Student: What catches my eye on this target is a tryptophan in one of its helices, with the binder's third helix lying against it. The target is a retrotransposon gag domain-containing protein from the mussel Mytilus, and the binder is a small three-helix protein. These are the sequences at the outset.
Target: MDPTKILTKFKGDFTENPSRWWKLFENFVSLYYDESKFCNAFPLFLEENAQIWYNRLSEDVTKCRNNLKCEFLKKYEFSSGQNFQTSTELINISQREEESVSEYINRLHVLSENHNYGEQFTLWKLRNECKPELMRQMAFGKWPETVAEAENRLRSVEATSKCLREEDQKRI
Starting binder: SLLERVRRVYRELGDKYDDELKPAMEVAMYVEQLERKLAAGAPNPEEIRREIANLTRKTQSFLDDLQ

The predicted pose of the binder on its target:
Amino acid sequence: MDPTKILTKFKGDFTENPSRWWKLFENFVSLYYDESKFCNAFPLFLEENAQIWYNRLSEDVTKCRNNLKCEFLKKYEFSSGQNFQTSTELINISQREEESVSEYINRLHVLSENHNYGEQFTLWKLRNECKPELMRQMAFGKWPETVAEAENRLRSVEATSKCLREEDQKRI
Amino acid sequence: SLLERVRRVYRELGDKYDDELKPAMEVAMYVEQLERKLAAGAPNPEEIRREIANLTRKTQSFLDDLQ
């Protein structure tokens, strides 16, 4: 019998129940392979993004059943106990009214480090979630491709905007 | 749906932006949960609709930036 007709391959597109699939894989190995082949069989039942994920794993993960299970569930399980508040906080964070660009950037870095979010998330936040007056000033020219360049330009624009507001107040 | 869009973007770009797309996926799943609460007759439907709209708008904006 074709083994793939007994156990559907895991795609890694977040439509699948990873805990249930893992249990089915365990049962499959017990029926058709011996325990020593468990880790070698696992990648044969992955496809699409799950295969890409597996290919990035270190050898000490892929050769240990317990480590492999831990990393698989860590990657693909949205457990009933997982707190969505963190992900919604990241999506919602924006520059506050009395907050400098440097203070906002620091908050983004703390949040990113705690949750391992990459440079593109930070760039998106700097591009779209700073104060409107800063966004209007940054509309001139091409947006920076690195966080460091974006931060430097935002600090420069902030300083100029602050200076113009102080000059406007003197005209009264 | 927002979740269907995040899954499509993940298939295309997940190799490069895995770390960025996982929280977008989590928010999209939360939006689906909120939509189910509305369908079941939640007591504060306007607050839930506002949250769905805001999370959807911001997540779509992020996906637009990646593509």
That tryptophan is Trp124. What touches it at the start?

Tutor: Binder residues Lys58, Ser61, Phe62 and Asp65, all on helix 3. Ser61 also hydrogen-bonds to it. Helix 2 covers another stretch of the target, from Phe14 and Lys75 across to Phe78, Ser87 and Thr88. One caution: every structure and every verdict on binding here is computed, and none is measured in an experiment.

Student: The first round is E20Q on helix 2, an acid swapped for its neutral amide. How does it do?

Tutor: It is predicted to be harmful, so Glu20 stays. In the starting design, Glu20 packs against the target's Gly118, Gln120 and Phe121. The model gives no trustworthy placement for the Gln20 version, so its contacts can't explain the drop. The two side chains are close in size, so the lost negative charge is a possible reason, no more.

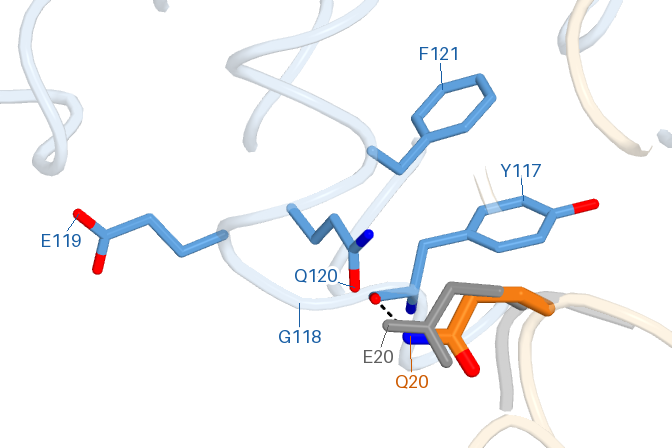
Close-up of E20Q, with the old side chain gray, the new one orange, and the target's Tyr117, Gly118, Glu119, Gln120 and Phe121 blue. Only one of the repeated predictions is pictured each time, with dashes for its possible hydrogen bonds; some don't hold up in repeat predictions, and the text doesn't count them.

Student: Next, two edits arrive together: D19Y on helix 2 and D65F near the end of helix 3. Both replace an acid with an aromatic.

Tutor: Computed binding goes up, and the pair becomes the best design so far. Asp19 rests on the target's Asn116; Tyr19 reaches Tyr117 as well. Asp65 touches only Trp124, while Phe65 spreads over Gln120, Leu123, Trp124 and Arg127. Larger aromatic surfaces probably suit these neighbors better than small charged ones, but the round can't say which edit matters more.

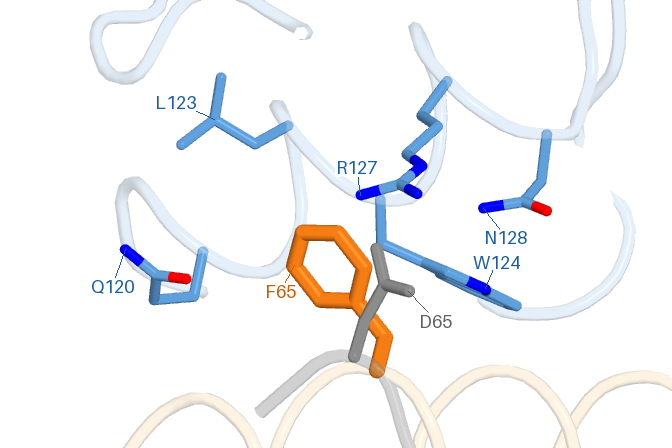
Close-up of D65F, showing the target's Gln120, Leu123, Trp124, Arg127 and Asn128.

Student: Now D18Y, at the start of helix 2. Asp18 is negative and the target has a lysine nearby. Doesn't losing that charge cost something?

Tutor: The edit is predicted to be helpful, and Tyr18 is carried forward. Asp18 forms a salt bridge with the target's Lys75; Tyr18 gives that up and lies against the same lysine. Elsewhere, Glu20 gains a hydrogen bond to the backbone of Glu119, while Arg7 and Lys22 each lose one to the target's backbone. Perhaps the broad ring makes up for the lost charge pair, though the contacts alone don't settle it.

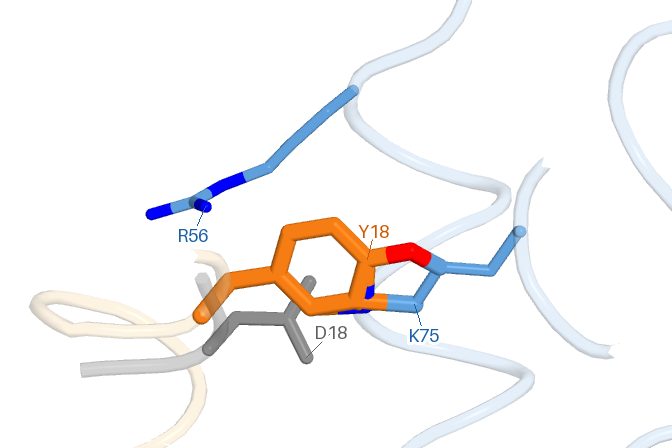
Close-up of D18Y beside the target's Arg56 and Lys75.

Student: Back to the tryptophan, with S61W on helix 3. That sets a very large aromatic against Trp124.

Tutor: This one is predicted to be harmful, and Ser61 remains. Serine both touches Trp124 and hydrogen-bonds to it. Trp61 keeps the packing and adds Asn128, but the hydrogen bond is gone, and Phe65 loses its contact with Arg127. The likely reason is that the extra surface doesn't repay the lost hydrogen bond.

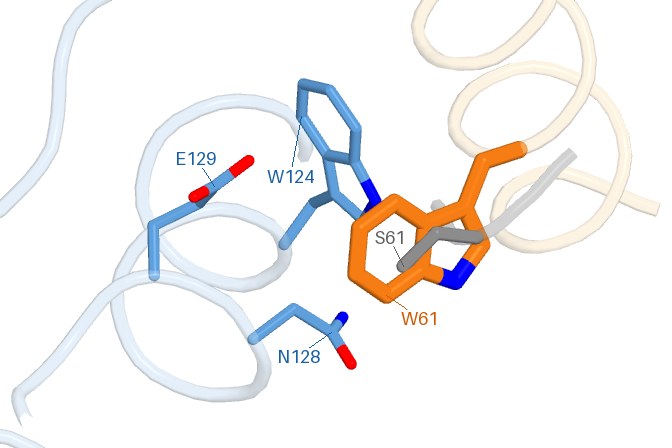
Close-up of S61W, with the target's Trp124, Asn128 and Glu129 drawn.

Student: What about N54V, also on helix 3? A polar residue becomes a greasy one.

Tutor: Computed binding hardly moves, so the best design so far keeps Asn54. Asn54 hydrogen-bonds to the target's Asn92, whereas Val54 makes only slight contact there. Lys58 picks up packing on Trp124, which may offset the loss. Either way, this hydrogen bond looks dispensable in the prediction.

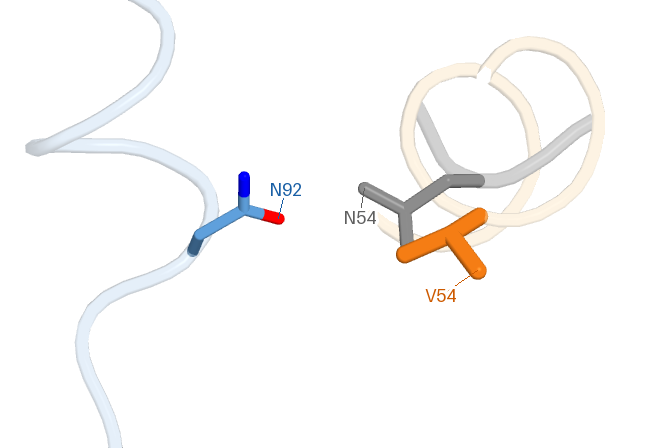
Close-up of N54V at the target's Asn92.

Student: R7M takes us to helix 1, trading a positive charge for a flexible nonpolar chain.

Tutor: It is predicted to be harmless, neither gain nor loss, and Arg7 stays. The comparison is blurred because the whole binder shifts in the model. Arg7 packs on the target's Thr15; Met7 ends up against Cys70 and Lys74. In the new placement, Arg11 bonds to Asn67, Asp15 pairs with Lys69, and Tyr18 bonds to Ser19. With so much changing at once, the result says little about position 7 itself.

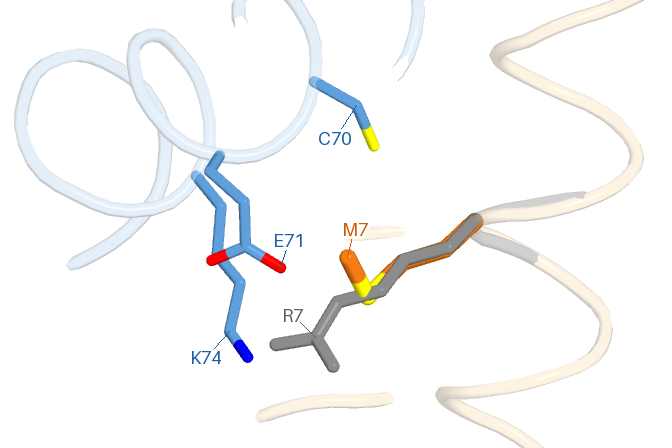
Close-up of R7M, the old binder laid onto the new pose, with the target's Cys70, Glu71 and Lys74.

Student: Then F65M. Phe65 came in alongside Tyr19, so does this test the ring?

Tutor: It does, against methionine at least. Computed binding goes down, and Phe65 is kept. The phenylalanine covers Leu123, Trp124 and Arg127; Met65 holds on to Trp124 and touches Gln120, but loses the other two. Methionine is nonpolar too, so the flat aromatic ring is probably what this spot prefers. That still doesn't show how much of the earlier gain came from Phe65.

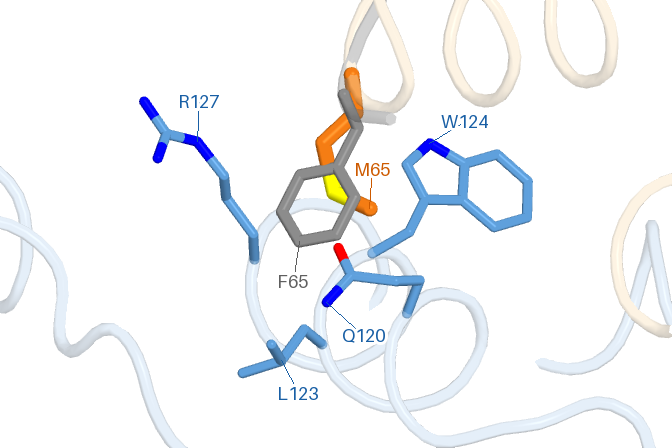
Close-up of F65M, with the target's Gln120, Leu123, Trp124 and Arg127.

Student: F62W is one turn back on the same helix. If aromatics do well near Trp124, is a bigger one better?

Tutor: Not here: the edit is predicted to be harmful, and Phe62 holds its place. Phe62 sits on Phe121 and Trp124. Trp62 touches both and adds Gln120, yet Glu20 loses its packing on Gly118 and its hydrogen bonds to the backbone of Glu119 and Gln120. The larger ring may be crowding its surroundings, so more contact at one position needn't mean better predicted binding.

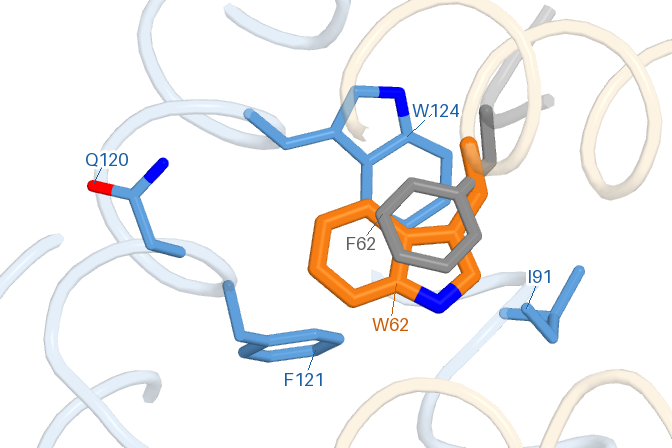
Close-up of F62W, with the target's Ile91, Gln120, Phe121 and Trp124.

Student: S61I returns to the serine, this time with a medium-sized nonpolar side chain.

Tutor: Computed binding goes down again, and Ser61 survives. Ile61 still packs on Trp124 but can't hydrogen-bond to it through its side chain. Tryptophan at this position lost the same bond, so both results fit the idea that the small polar serine is valued for it.

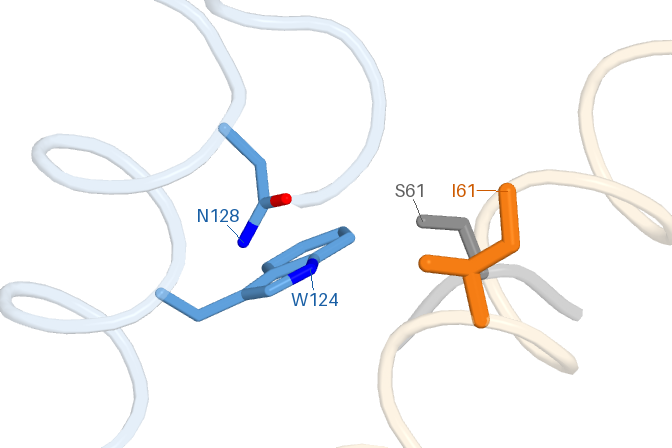
Close-up of S61I, showing the target's Trp124 and Asn128.

Student: And F62H? Histidine is still a ring, only smaller and more polar.

Tutor: It is predicted to be very harmful, a large drop, so Phe62 stays. His62 keeps Trp124 but loses Phe121, and neighboring Ser61 loses its packing on Trp124. Arg7 and Asp15 gain contacts with Phe14 and Lys75, which evidently don't make up for it. A polar ring is probably a poor match for this nonpolar patch.

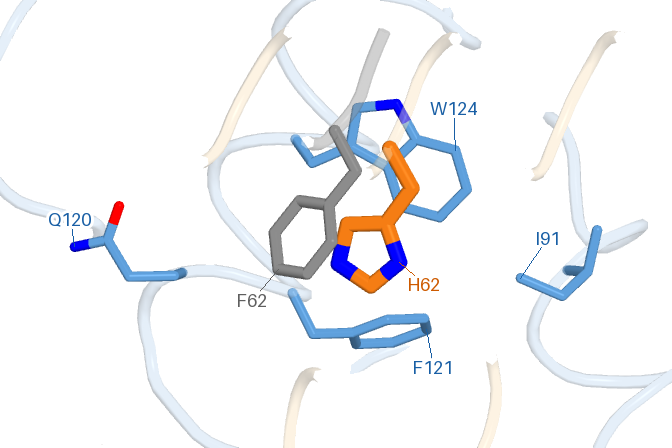
Close-up of F62H, with the target's Ile91, Gln120, Phe121 and Trp124.

Student: K58R keeps the positive charge on helix 3. Does the longer side chain change anything?

Tutor: The prediction is about level, so Lys58 is retained. Lysine packs on the target's Ile91, hydrogen-bonds to the backbone of Asn92 and forms a salt bridge with Glu129. Arg58 does nearly all of this, bonding to Asn92's side chain instead of its backbone. Both also sit near Lys125, a like charge. Equal charge and similar contacts plausibly explain the tie.

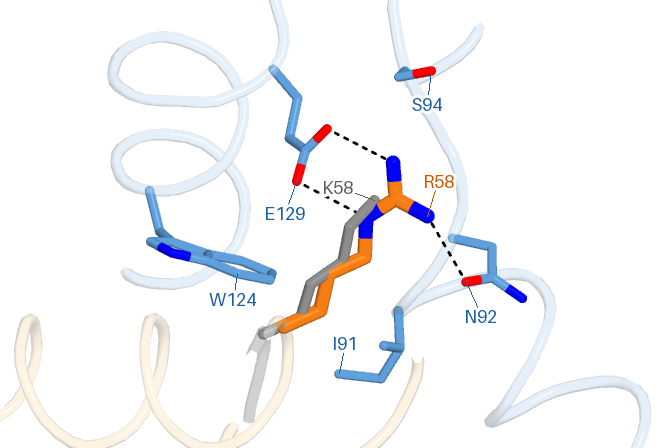
Close-up of K58R among the target's Ile91, Asn92, Ser94, Trp124 and Glu129.

Student: Another double: Y10L on helix 1 and V27H on helix 2.

Tutor: Together they are predicted to be very harmful, and neither is kept. Tyr10 packs on Phe14 and Asn49; Leu10 keeps Phe14, swaps Asn49 for Asp13 and loses the ring. Val27 packs on Ser87, Thr88 and Ile91; His27 drops Thr88 and bonds to the backbone of Ser87. Glu20 also loses its backbone hydrogen bonds. Putting polar histidine against Ile91 may hurt, but this round can't divide the blame.

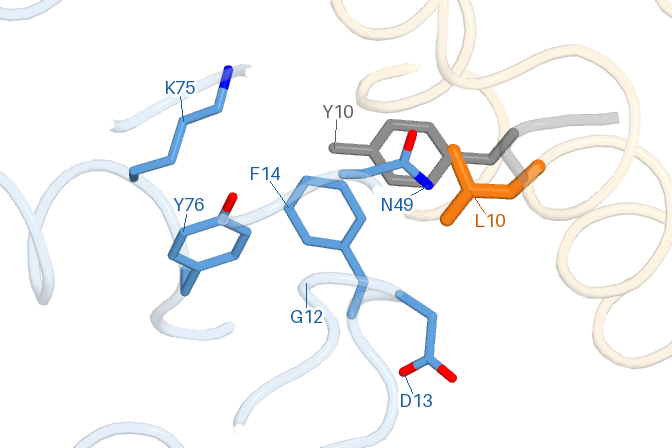
Close-up of Y10L, with the target's Gly12, Asp13, Phe14, Asn49, Lys75 and Tyr76.

Student: L66N, near the end of helix 3, replaces a nonpolar residue with a polar one that could bond to a glutamine.

Tutor: It does bond, but the edit is predicted to be harmful, and Leu66 stays. Leu66 packs on the target's Gln120; Asn66 hydrogen-bonds to it instead. Lys22 also gains a bond to the backbone of Lys74. The likely reading is that nonpolar surface is worth more here than one extra polar link.

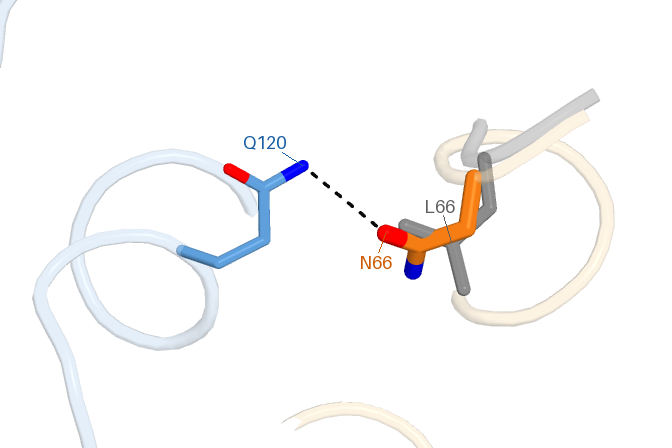
Close-up of L66N at the target's Gln120.

Student: V27P puts a proline within helix 2. Proline usually disturbs helices, so what happens?

Tutor: Surprisingly little: it is predicted to be harmless, and the best design so far keeps Val27. Pro27 makes only faint contact with Ser87 and Ile91, and Thr88 is lost. Meanwhile Lys22 reaches the backbone of His115 and packs on Tyr117, and Pro23 meets Phe121. Those gains may balance the losses.

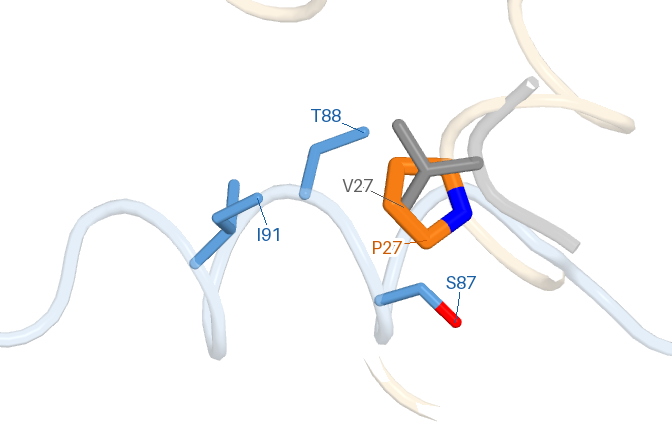
Close-up of V27P, with the target's Ser87, Thr88 and Ile91.

Student: M29L, still on helix 2, is a swap between two nonpolar residues.

Tutor: Computed binding stays where it is, and Met29 remains. Both side chains pack on the target's Phe78 and Phe84. Similar size and polarity fit an even result.

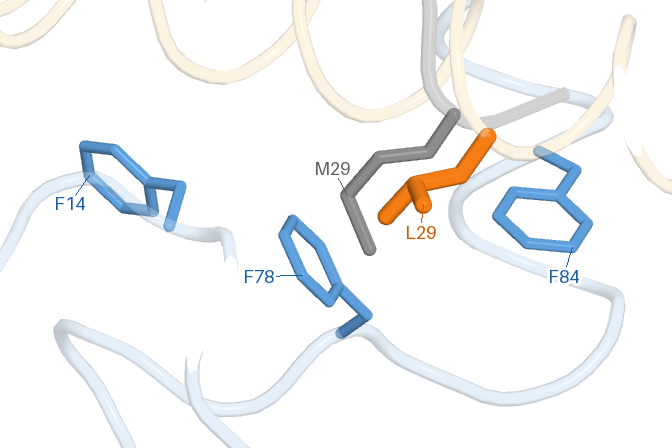
Close-up of M29L against the target's Phe14, Phe78 and Phe84.

Student: P23L, then. This one takes a proline out of helix 2.

Tutor: The edit is predicted to be helpful, and Leu23 joins the best design so far. Pro23 only grazes the target's Ser87 and Tyr117. Leu23 packs on both, and on Leu90, Ile91 and Phe121 too. Lys58 gains a hydrogen bond to Asn92, while Glu20 trades its bonds at Glu119 and Gln120 for one to the backbone of Gly118. A larger nonpolar side chain likely fills this greasy patch better.

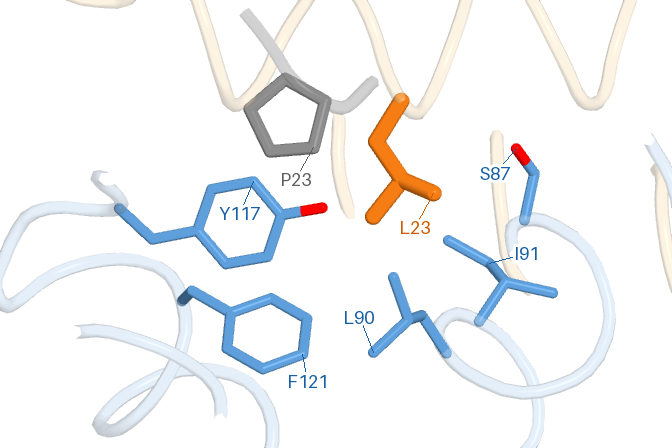
Close-up of P23L, with the target's Ser87, Leu90, Ile91, Tyr117 and Phe121.

Student: Y10N revisits helix 1, without any change at Val27.

Tutor: It is predicted to be harmless, and Tyr10 is kept. In the current model Tyr10 packs on the target's Glu77. With Asn10, that contact goes and the binder's own backbone at this position bonds to Asn49. Arg7 and Tyr18 gain contacts with Thr15 and Lys75, while Met25 loses Phe78. So the tyrosine isn't strictly required in the prediction, though that doesn't clear leucine of a part in the earlier drop.

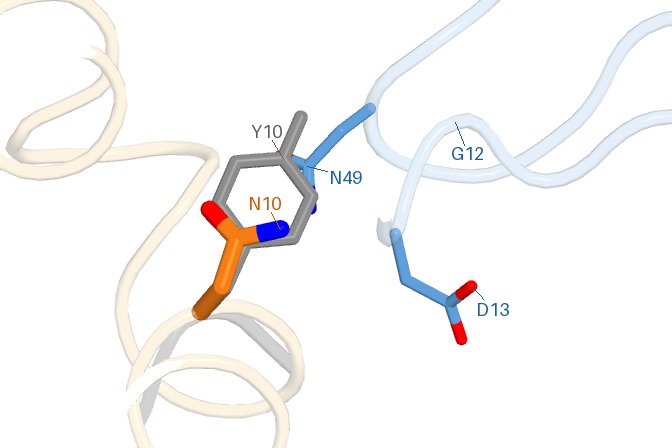
Close-up of Y10N, the old binder laid onto the new pose, with the target's Gly12, Asp13 and Asn49.

Student: Y18A and Y19F come together, both trimming tyrosines at the start of helix 2.

Tutor: Computed binding is about unchanged, so both tyrosines stay. Tyr18 now bonds to the backbone of Glu16 and packs on Asn17 and Pro18; Ala18 loses all that and just brushes Phe14 and Lys75. Phe19 keeps Asn116 and Tyr117 and adds Lys75. Tyr19's hydroxyl seems dispensable, and Phe19's extra contact may cover for the small alanine, but the pair isn't separated.

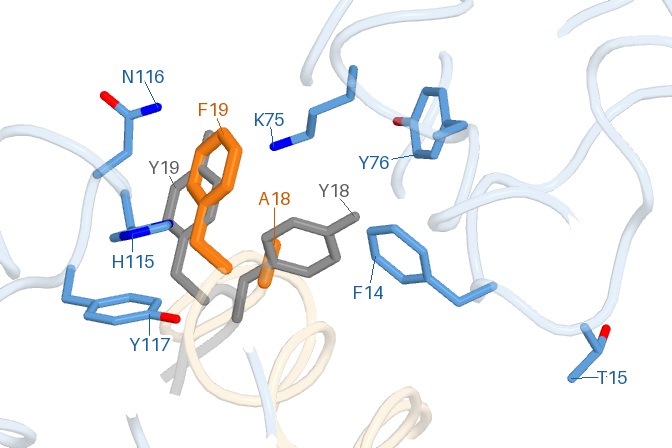
Close-up of Y19F and Y18A, with the target's Phe14, Thr15, Lys75, Tyr76, His115, Asn116 and Tyr117.

Student: F62L goes back to helix 3, replacing the ring with a smaller, branched nonpolar chain.

Tutor: Computed binding goes up, and Leu62 is carried forward. The local contacts don't explain it: Leu62 keeps Trp124 but loses Phe121, Leu23 also lets go of Phe121, and Lys58 loses its salt bridge with Glu129. On helix 1, Val6 now meets Phe14, and Arg7 packs on Thr15 and bonds to Phe14's backbone. Perhaps a smaller nonpolar side chain lets the helices settle better.

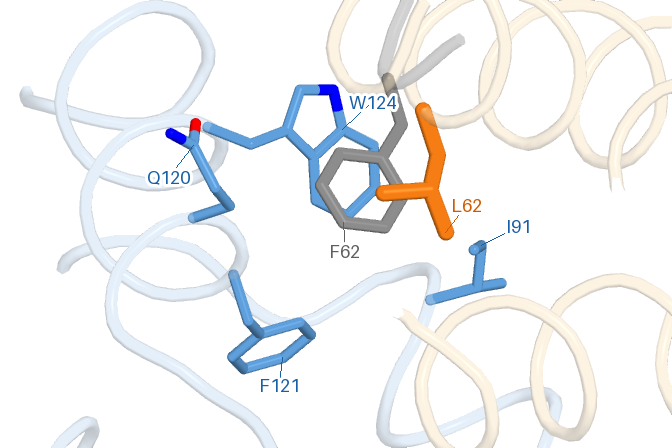
Close-up of F62L, with the target's Ile91, Gln120, Phe121 and Trp124.

Student: Which design finishes on top?

Tutor: This last one. It carries D18Y, D19Y, P23L, F62L and D65F, and its predicted binding is far better than the starting design's.
Final binder: SLLERVRRVYRELGDKYYYELKLAMEVAMYVEQLERKLAAGAPNPEEIRREIANLTRKTQSLLDFLQ

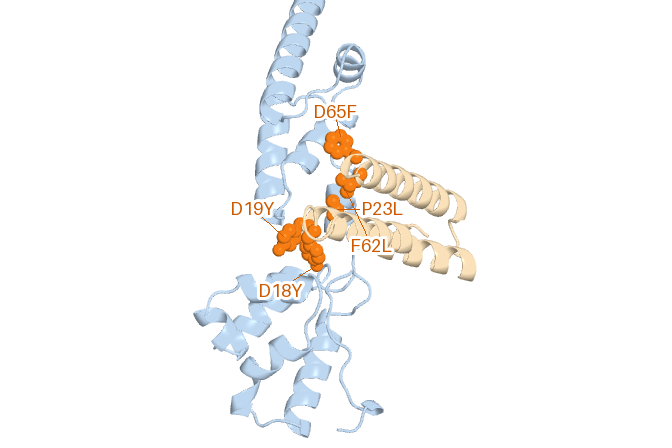
The whole final complex, with the target pale blue, the binder pale orange, and side chains that differ from the start as orange spheres.

Student: So what does this target want from a binder?

Tutor: Around Trp124, the predictions favor a small hydrogen-bonding serine at 61, since tryptophan and isoleucine both do worse. At 65 they favor phenylalanine over methionine. At 62 they favor a nonpolar side chain of moderate size: leucine beats phenylalanine, tryptophan falls short, and histidine is much worse. Leucine was tried after Leu23 was in place, though, and the other two before. At 66, leucine is preferred to asparagine.

Student: And helix 2?

Tutor: Leu23 is the clearest gain, filling the patch around Leu90, Ile91 and Tyr117. Glu20 is best left acidic. Tyrosine beats aspartate at 18, but alanine there costs nothing visible when Phe19 comes with it. At 19, an aromatic seems suitable, though its own share is never isolated. Position 29 accepts methionine or leucine against Phe78 and Phe84.

Student: Where is there freedom, and what should I avoid?

Tutor: Position 58 takes either lysine or arginine, and Asn54 can become valine at no predicted cost. Position 7 tolerates methionine, but only with a shifted pose. Tyr10 can become asparagine and Val27 can become proline, yet Leu10 with His27 is a pairing to avoid. Above all, the predictions warn against polar side chains at 62 and 66, and against judging an edit by added contact alone: Trp61 and Trp62 both touch more of the target and are still predicted to bind less well.